# A nanobody against daunorubicin C-13 ketoreductase, one variant at a time

The target was daunorubicin C-13 ketoreductase, an enzyme that reduces a ketone on the anthracycline daunorubicin; the sequence used may be only one domain of it.

Target sequence: MRVFITGSADGLGRATAATLLGDGHDVIVHARSTERLAAVRDLLDRGATGVTGDLADPGAVRSVADQVNQGGPVDAVIHNAGVLDSPDVMSVNVVAPYLLTALIGQPRRLVYLSSGMHRGGRADVSRVRGGGSYSDSKLLVTTLALAVARRWPGTTSNAVDPGWVPTRMGGPGAPDDLRLGHLTQEWLATGDDRRAATTGGYWFHQRQQEPHPAAKDKEFQDDLLTELADLTGTRLD

The binder was a nanobody, a single antibody domain that makes most of its contacts through three loops, CDR1, CDR2 and CDR3.

Starting binder sequence: QVQLVESGGGLVQAGGSLRLSCAASGFSIEYANPAWYRQAPGKEREWVAAILSEGDITKYADSVKGRFTISRDNAKNTVYLQMNSLKPEDTAVYYCYVLGDRKYWGQGTQVTVSA

Structure prediction before any mutation:
Amino acid sequence: MRVFITGSADGLGRATAATLLGDGHDVIVHARSTERLAAVRDLLDRGATGVTGDLADPGAVRSVADQVNQGGPVDAVIHNAGVLDSPDVMSVNVVAPYLLTALIGQPRRLVYLSSGMHRGGRADVSRVRGGGSYSDSKLLVTTLALAVARRWPGTTSNAVDPGWVPTRMGGPGAPDDLRLGHLTQEWLATGDDRRAATTGGYWFHQRQQEPHPAAKDKEFQDDLLTELADLTGTRLD
Amino acid sequence: QVQLVESGGGLVQAGGSLRLSCAASGFSIEYANPAWYRQAPGKEREWVAAILSEGDITKYADSVKGRFTISRDNAKNTVYLQMNSLKPEDTAVYYCYVLGDRKYWGQGTQVTVSA
């Protein structure tokens, strides 16, 4: 399969890319800059394709989509990139996944990184424009994943809580196994297991869980898509 | 006035017990990921225990497994570390940590275990 992974220069994204490349898939890695792409030179040497762009910048996000599309259709996209305590939290965690979803040719499988912290998010789509927290962003990206599952019946779309893993974001002593933290994304993106063919799910370590109720609310989903379309000038079709 | 305040540290003999508390103010721990870290003199800070928001799953470093118990009380917005069968090598400053919308650290509380 041909798989695109955002934020794949370090952490979970890099581990996911390395695993899928080792499984014999065509992997497109993403870094925010050419300098950061050097962190995955070993994967590039093994045949991975690199794309670059700062996901905080909508123009760069459009360029990332163009770079991916130039290589032909993708079978799966893993929206792994995220930031925690940053003024760019909504741009990177919500707006960029929306734009990439709208602009990259429709894959068969979509995976969006959520967090258990999404349950503390506020059910308010206006937060995408500013003043939103990390928890707000993860509620909104989870809602996006479920909205896409409803809108695109030919595509599976799922949200994944990777747990608290030892990455730069999670910290060096975070309690979860790094492998367990990227296993679900790979399995949903490329697995041939019947359970991996599920759509509209929220997952934690290969187990489906109940998300925040707002994420499952069709009206809230539609409000989010409308807000993002108005914000970006780009519709999800 | 966002803060984490640890309490319950002190001097204890080997084999004894202590209970650390960490009171959060200015934010809620309900859907966050609390943890405890410790730093012994001349050593790097190390992870001790965590309790995940997803299912309240608890995890422990091998060095404390079976002796320490992390818990939380969301109504009191407080995280606990029950430390039993204490050893001299448990001597350290213990830090409360919460991974929420930001990374929150407490000021630390000293635990000293005498032989």

Binder residues are numbered sequentially along this chain, not by an antibody numbering scheme. Every structure and every binding effect described here was computed, not measured at the bench, so whether any of these designs truly binds is unknown.

The site on the target centred on W164, an exposed aromatic residue. Around it lay a helix carrying G116, M117, R119 and G120, a patch formed by S133, Y134 and S135, and loops containing D85, D176, F204 and R207. In the starting model, the binder's N33, A35, A50, Y97 and L99 all packed against target W164. Y31 in CDR1 lay on target R119 and G120. In CDR2, E54 reached R119, Y202 and F204, I57 touched F204, and K59 paired with D176. In CDR3, D101 hydrogen-bonded to S135, R102 formed a salt bridge with D85, and K103 reached the backbone of R168 and M169. Each variant below was compared with the parent, meaning the best design so far.

1. The first variant carried E54W, in CDR2. As a result of E54W, predicted affinity toward the target was lost, by a clear margin. In the parent, E54 formed a salt bridge with target R119 and a hydrogen bond to Y202, and packed on F204, although it also sat near the like-charged D161. W54 kept only packing on R119, while the neighbouring L52 gained contact with W164. A likely reason is that the large, mostly nonpolar ring replaced neither the polar contacts nor the packing on F204. The parent stayed as it was.

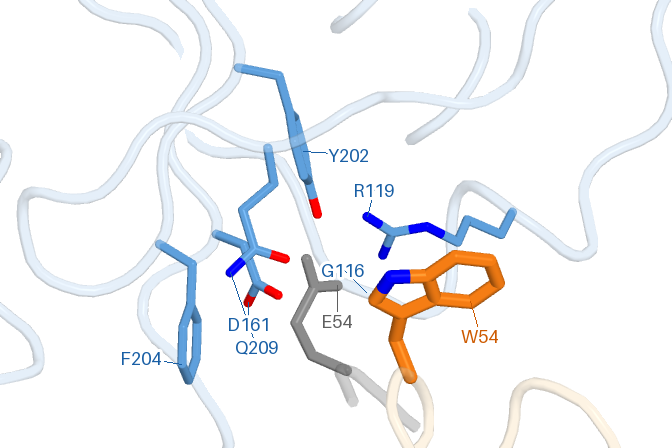
E54W, with the old side chain in gray, the new one in orange and target residues including R119, D161, Y202 and F204 in blue. Throughout, dashed lines are the polar contacts of just the one model drawn; some don't hold up in repeat predictions, and the text doesn't count them.

2. The next substitution was L99D, in CDR3. Under L99D, binding to the target was predicted to be far worse. L99 had packed on target W164; with D99, the model no longer settled on a trustworthy placement of the binder. Plausibly, a charged side chain was a poor exchange for a greasy one against an aromatic surface. The parent was kept.

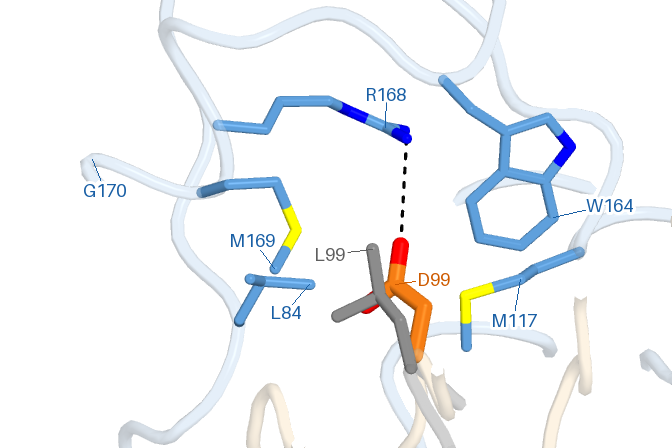
L99D, shown with target residues including W164, M117 and R168.

3. R102S, also in CDR3, followed. Checked in silico, R102S looked like a wash. R102 had packed on target D85 and formed a salt bridge with it. S102 gave up the salt bridge but still touched D85 and hydrogen-bonded to it, which may be why little changed. With no predicted gain, the parent kept R102.

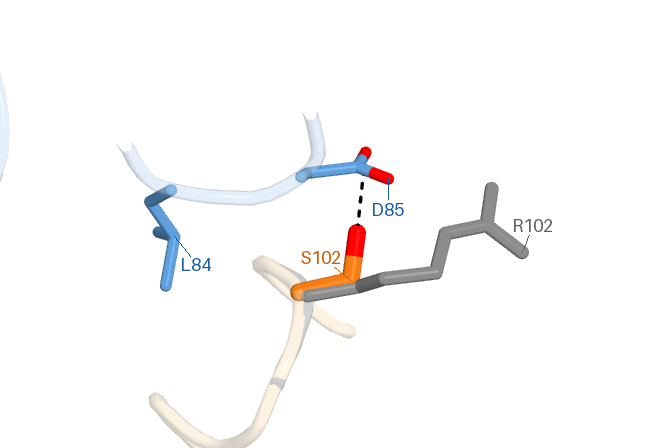
R102S, shown with target residues L84 and D85.

4. Next came D101W, one position earlier in the same loop. D101W in the binder was expected to lower affinity for the target, and by a large amount. D101 had packed on target S133 and Y134 and hydrogen-bonded to both the backbone and the side chain of S135. With W101, no dependable binding arrangement was predicted. The tryptophan was probably too bulky for the space, and it could not offer the carboxylate's hydrogen bonds. The parent kept D101.

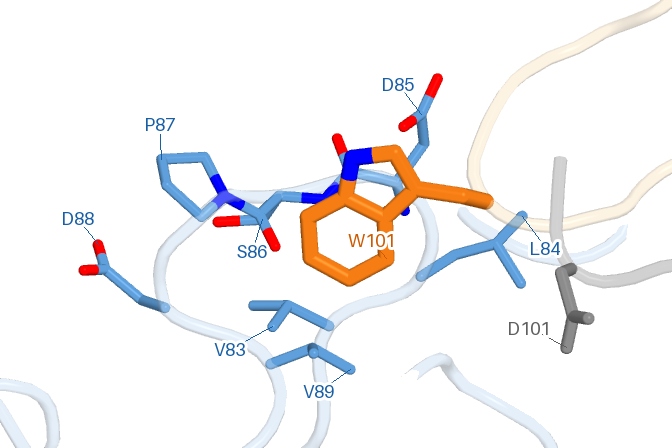
D101W, with the variant laid onto the parent's pose, near target residues including L84, D85 and S86.

5. The fifth variant was Y31T, in CDR1. Here is the call for Y31T: predicted binding was far down. Y31 had packed on target R119 and G120, and the model could not place the T31 variant with any certainty. Threonine is smaller and has no aromatic ring, so the broad contact with this helix was probably lost. The parent kept Y31.

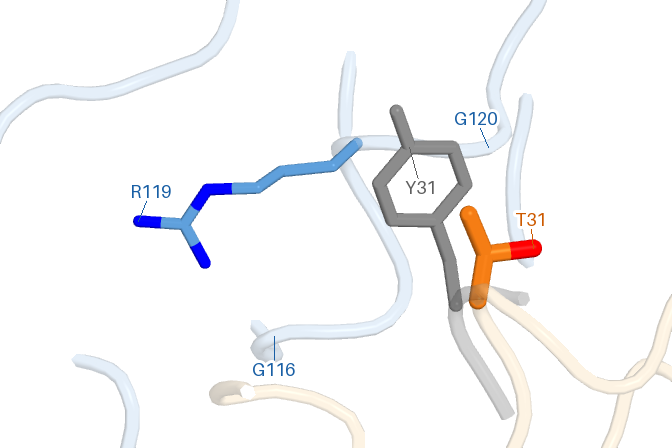
Y31T, shown with target residues G116, R119 and G120.

6. Two substitutions were then made together, Y31N+K59I, in CDR1 and CDR2. As a result of Y31N+K59I, predicted affinity toward the target was lost, again heavily. Y31 had covered R119 and G120, while K59 had packed on target P175 and formed a salt bridge with D176. Neither new side chain had a reliably predicted position. Isoleucine cannot pair with an acid, but the two changes were not separated, so the share owed to each is unknown. The parent was unchanged.

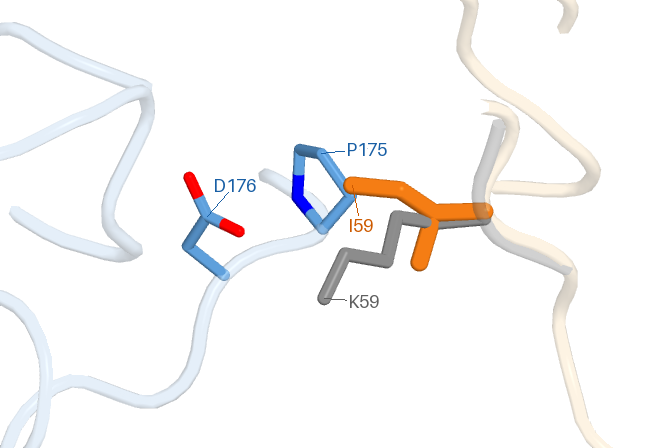
K59I from the double variant, laid onto the parent's pose, with target residues P175 and D176.

7. E54S returned to the CDR2 position of the first variant. Under E54S, binding to the target was predicted to be better. The salt bridge with R119 and the hydrogen bond to Y202 disappeared, but S54 hydrogen-bonded to target D161 and still packed on F204. Nearby, L52 now packed on W164 and S53 on G116. A small, neutral polar residue probably suited this spot because it removed the like charge facing D161 without adding bulk. E54S was carried forward in the new parent.

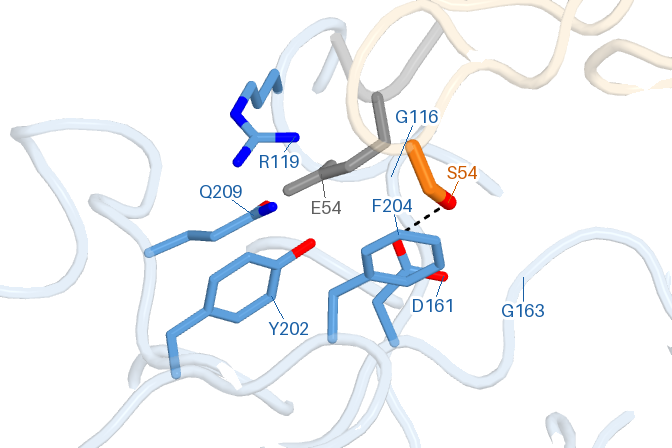
E54S, shown with target residues including G116, R119, D161 and F204.

8. I57R, further along CDR2, was tried on that parent. Checked in silico, I57R looked like a binder upgrade. I57 had only packed on target F204; R57 kept that packing and added a salt bridge with D176. The extra pairing of opposite charges is the likely source of the gain. I57R joined E54S in the parent.

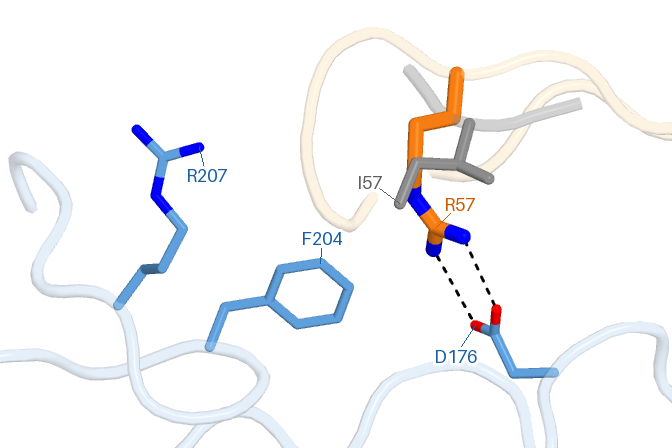
I57R, shown with target residues D176, F204 and R207.

9. N33W, in CDR1, came next. N33W in the binder was expected to lower affinity for the target, by a large amount. W33 touched more of the target than N33 had, adding M117 and G163 to W164. Elsewhere, however, S53 lost G116, and S54 lost both its hydrogen bond to D161 and its packing on F204. The larger side chain probably pushed CDR2 out of its earlier fit. The parent kept N33.

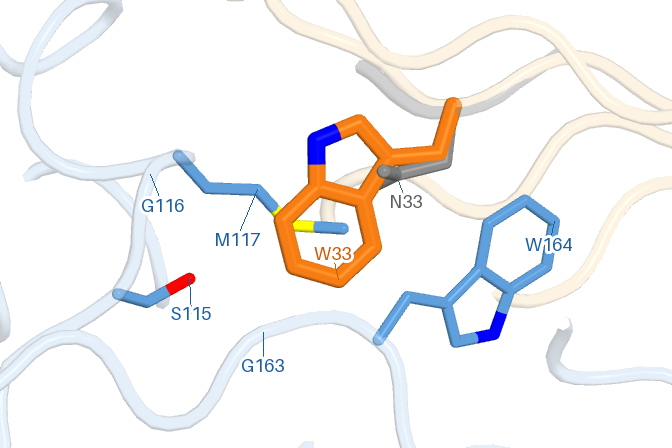
N33W, shown with target residues including M117, G163 and W164.

10. G100Y then placed a large side chain in CDR3, beside D101. Here is the call for G100Y: predicted binding was far down. G100 had made only slight contact with target L84 and M117. Y100 brushed those and S133, Y134 and S135, but no contact was substantial, and D101 lost its packing on Y134 and its hydrogen bonds to S135. Bulk at 100 probably disturbed its more useful neighbour. The parent kept G100.

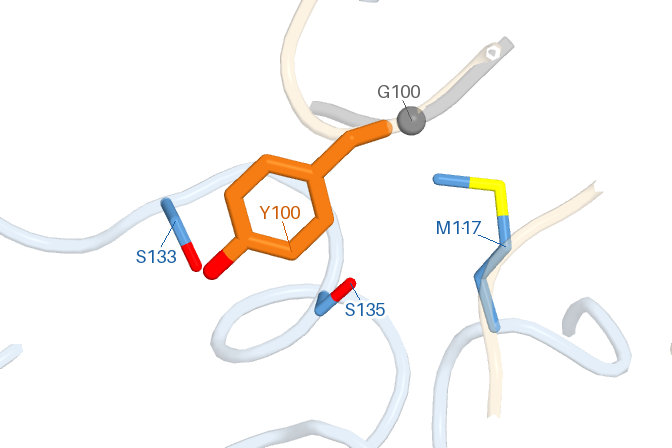
G100Y, shown with target residues M117, S133 and S135.

11. R102V revisited the residue facing D85. As a result of R102V, predicted affinity toward the target was lost, by a clear margin. V102 still packed on D85 but had no salt bridge. Unlike S102, which had kept a hydrogen bond, valine offered the acid no polar partner, and that is the probable difference. The parent kept R102.

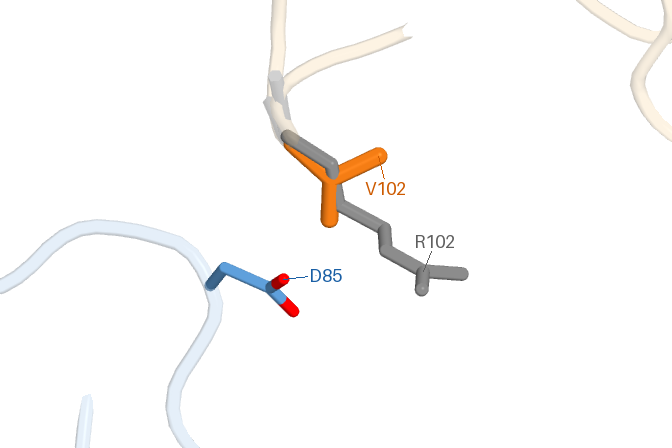
R102V, shown with target residue D85.

12. Y31Q was another change to the CDR1 tyrosine. Under Y31Q, binding to the target was predicted to be worse, though not as drastically as with Y31T. Q31 still packed on both R119 and G120, so the list of contacts alone does not explain the drop. Loss of the aromatic ring is a reasonable suspect. The parent kept Y31.

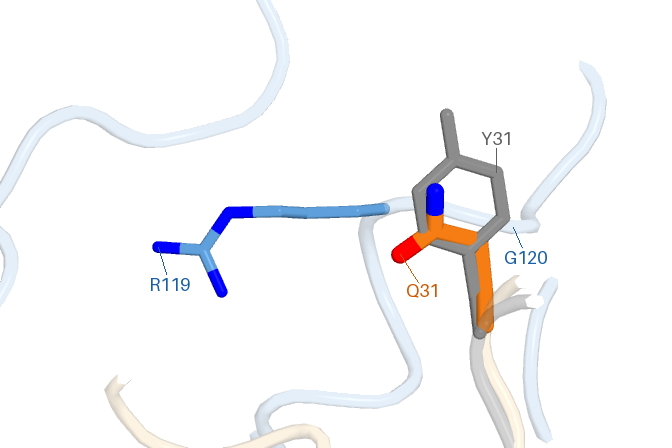
Y31Q, shown with target residues R119 and G120.

13. G55E+D56N changed two adjacent CDR2 residues at once. Checked in silico, G55E+D56N looked like a binder upgrade. G55 had barely met target Q209, whereas E55 packed on F204 and Q209, hydrogen-bonded to Q209 and formed a salt bridge with R207. Position 56 had no lasting contact with the target before or after. The new contacts therefore point to E55, but D56N was never tested alone. Both substitutions entered the parent.

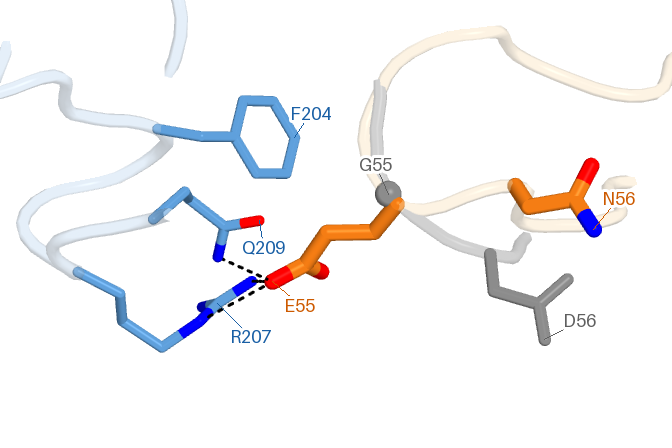
G55E+D56N, shown with target residues F204, R207 and Q209.

14. S54T+G100K paired a CDR2 change with a CDR3 change. S54T+G100K in the binder was expected to lower affinity for the target, by a clear margin. T54 kept the hydrogen bond to D161 and the packing on F204, and K100 made only faint contact with M117 and S135. S53 lost G116, yet L52, L99 and D101 each gained a contact. These mixed changes do not explain the result, nor do they show which substitution was responsible. The parent kept S54 and G100.

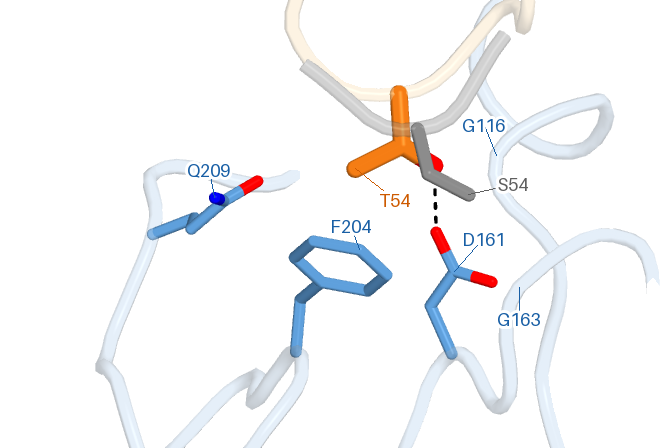
S54T from the double variant, shown with target residues including G116, D161 and F204.

15. L52F enlarged a nonpolar CDR2 residue. Here is the call for L52F: predicted binding was far down. F52 kept L52's packing on W164 and P175 and added D176, and A50 gained P175. Even so, S53 lost G116, and S54 lost both D161 and F204. As the ring is larger than leucine's side chain, it probably shifted the loop at the expense of its neighbours. The parent kept L52.

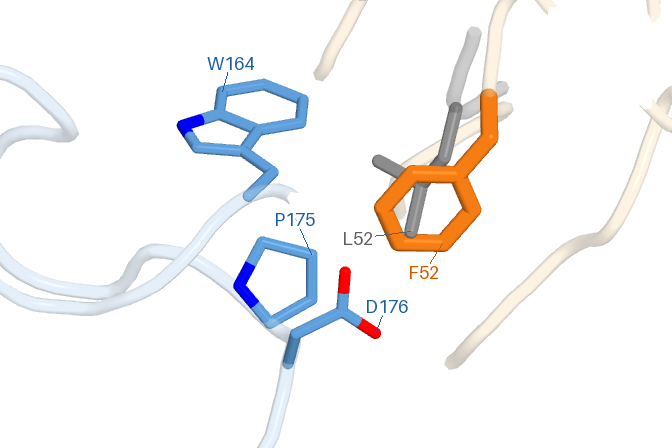
L52F, shown with target residues W164, P175 and D176.

The best design overall was therefore the start plus E54S, I57R, G55E and D56N, all in CDR2. It was predicted to bind far better than the start, through a confidently modelled interface.

Final binder sequence: QVQLVESGGGLVQAGGSLRLSCAASGFSIEYANPAWYRQAPGKEREWVAAILSSENRTKYADSVKGRFTISRDNAKNTVYLQMNSLKPEDTAVYYCYVLGDRKYWGQGTQVTVSA

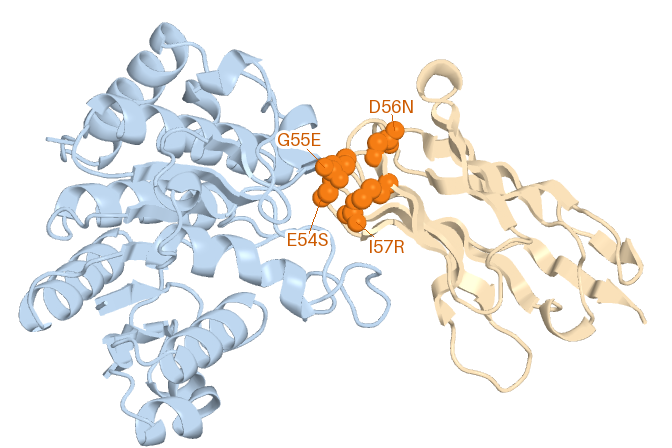
The whole final complex, with the target in pale blue, the binder in pale orange and the side chains that differ from the start as orange spheres.

What the predictions favor at this site is a snug nonpolar centre surrounded by matched polar contacts. Around target W164, they favor keeping L99 nonpolar and keeping N33 and L52 at their present size, since larger aromatic residues there cost CDR2 its contacts. At 31, tyrosine over R119 and G120 outdid every replacement tried, though asparagine was tested only alongside K59I.

At 54, small, neutral serine was favored over both glutamate and tryptophan; threonine remains unresolved because it came with G100K. Arginine at 57 suits D176, and glutamate at 55 appears to suit R207 and Q209, with D56N's share unknown. K59 also pairs with D176, but its importance was not isolated.

In CDR3, D101 is best kept for S135, and position 102 needs a polar partner for D85, a role arginine and serine filled about equally well. Glycine is the safer choice at 100, where tyrosine was strongly disfavored and lysine was not tested alone. The main things to avoid are a charge against W164, bulk that displaces CDR2 or D101, and nonpolar replacements that leave the target's charged residues without a partner.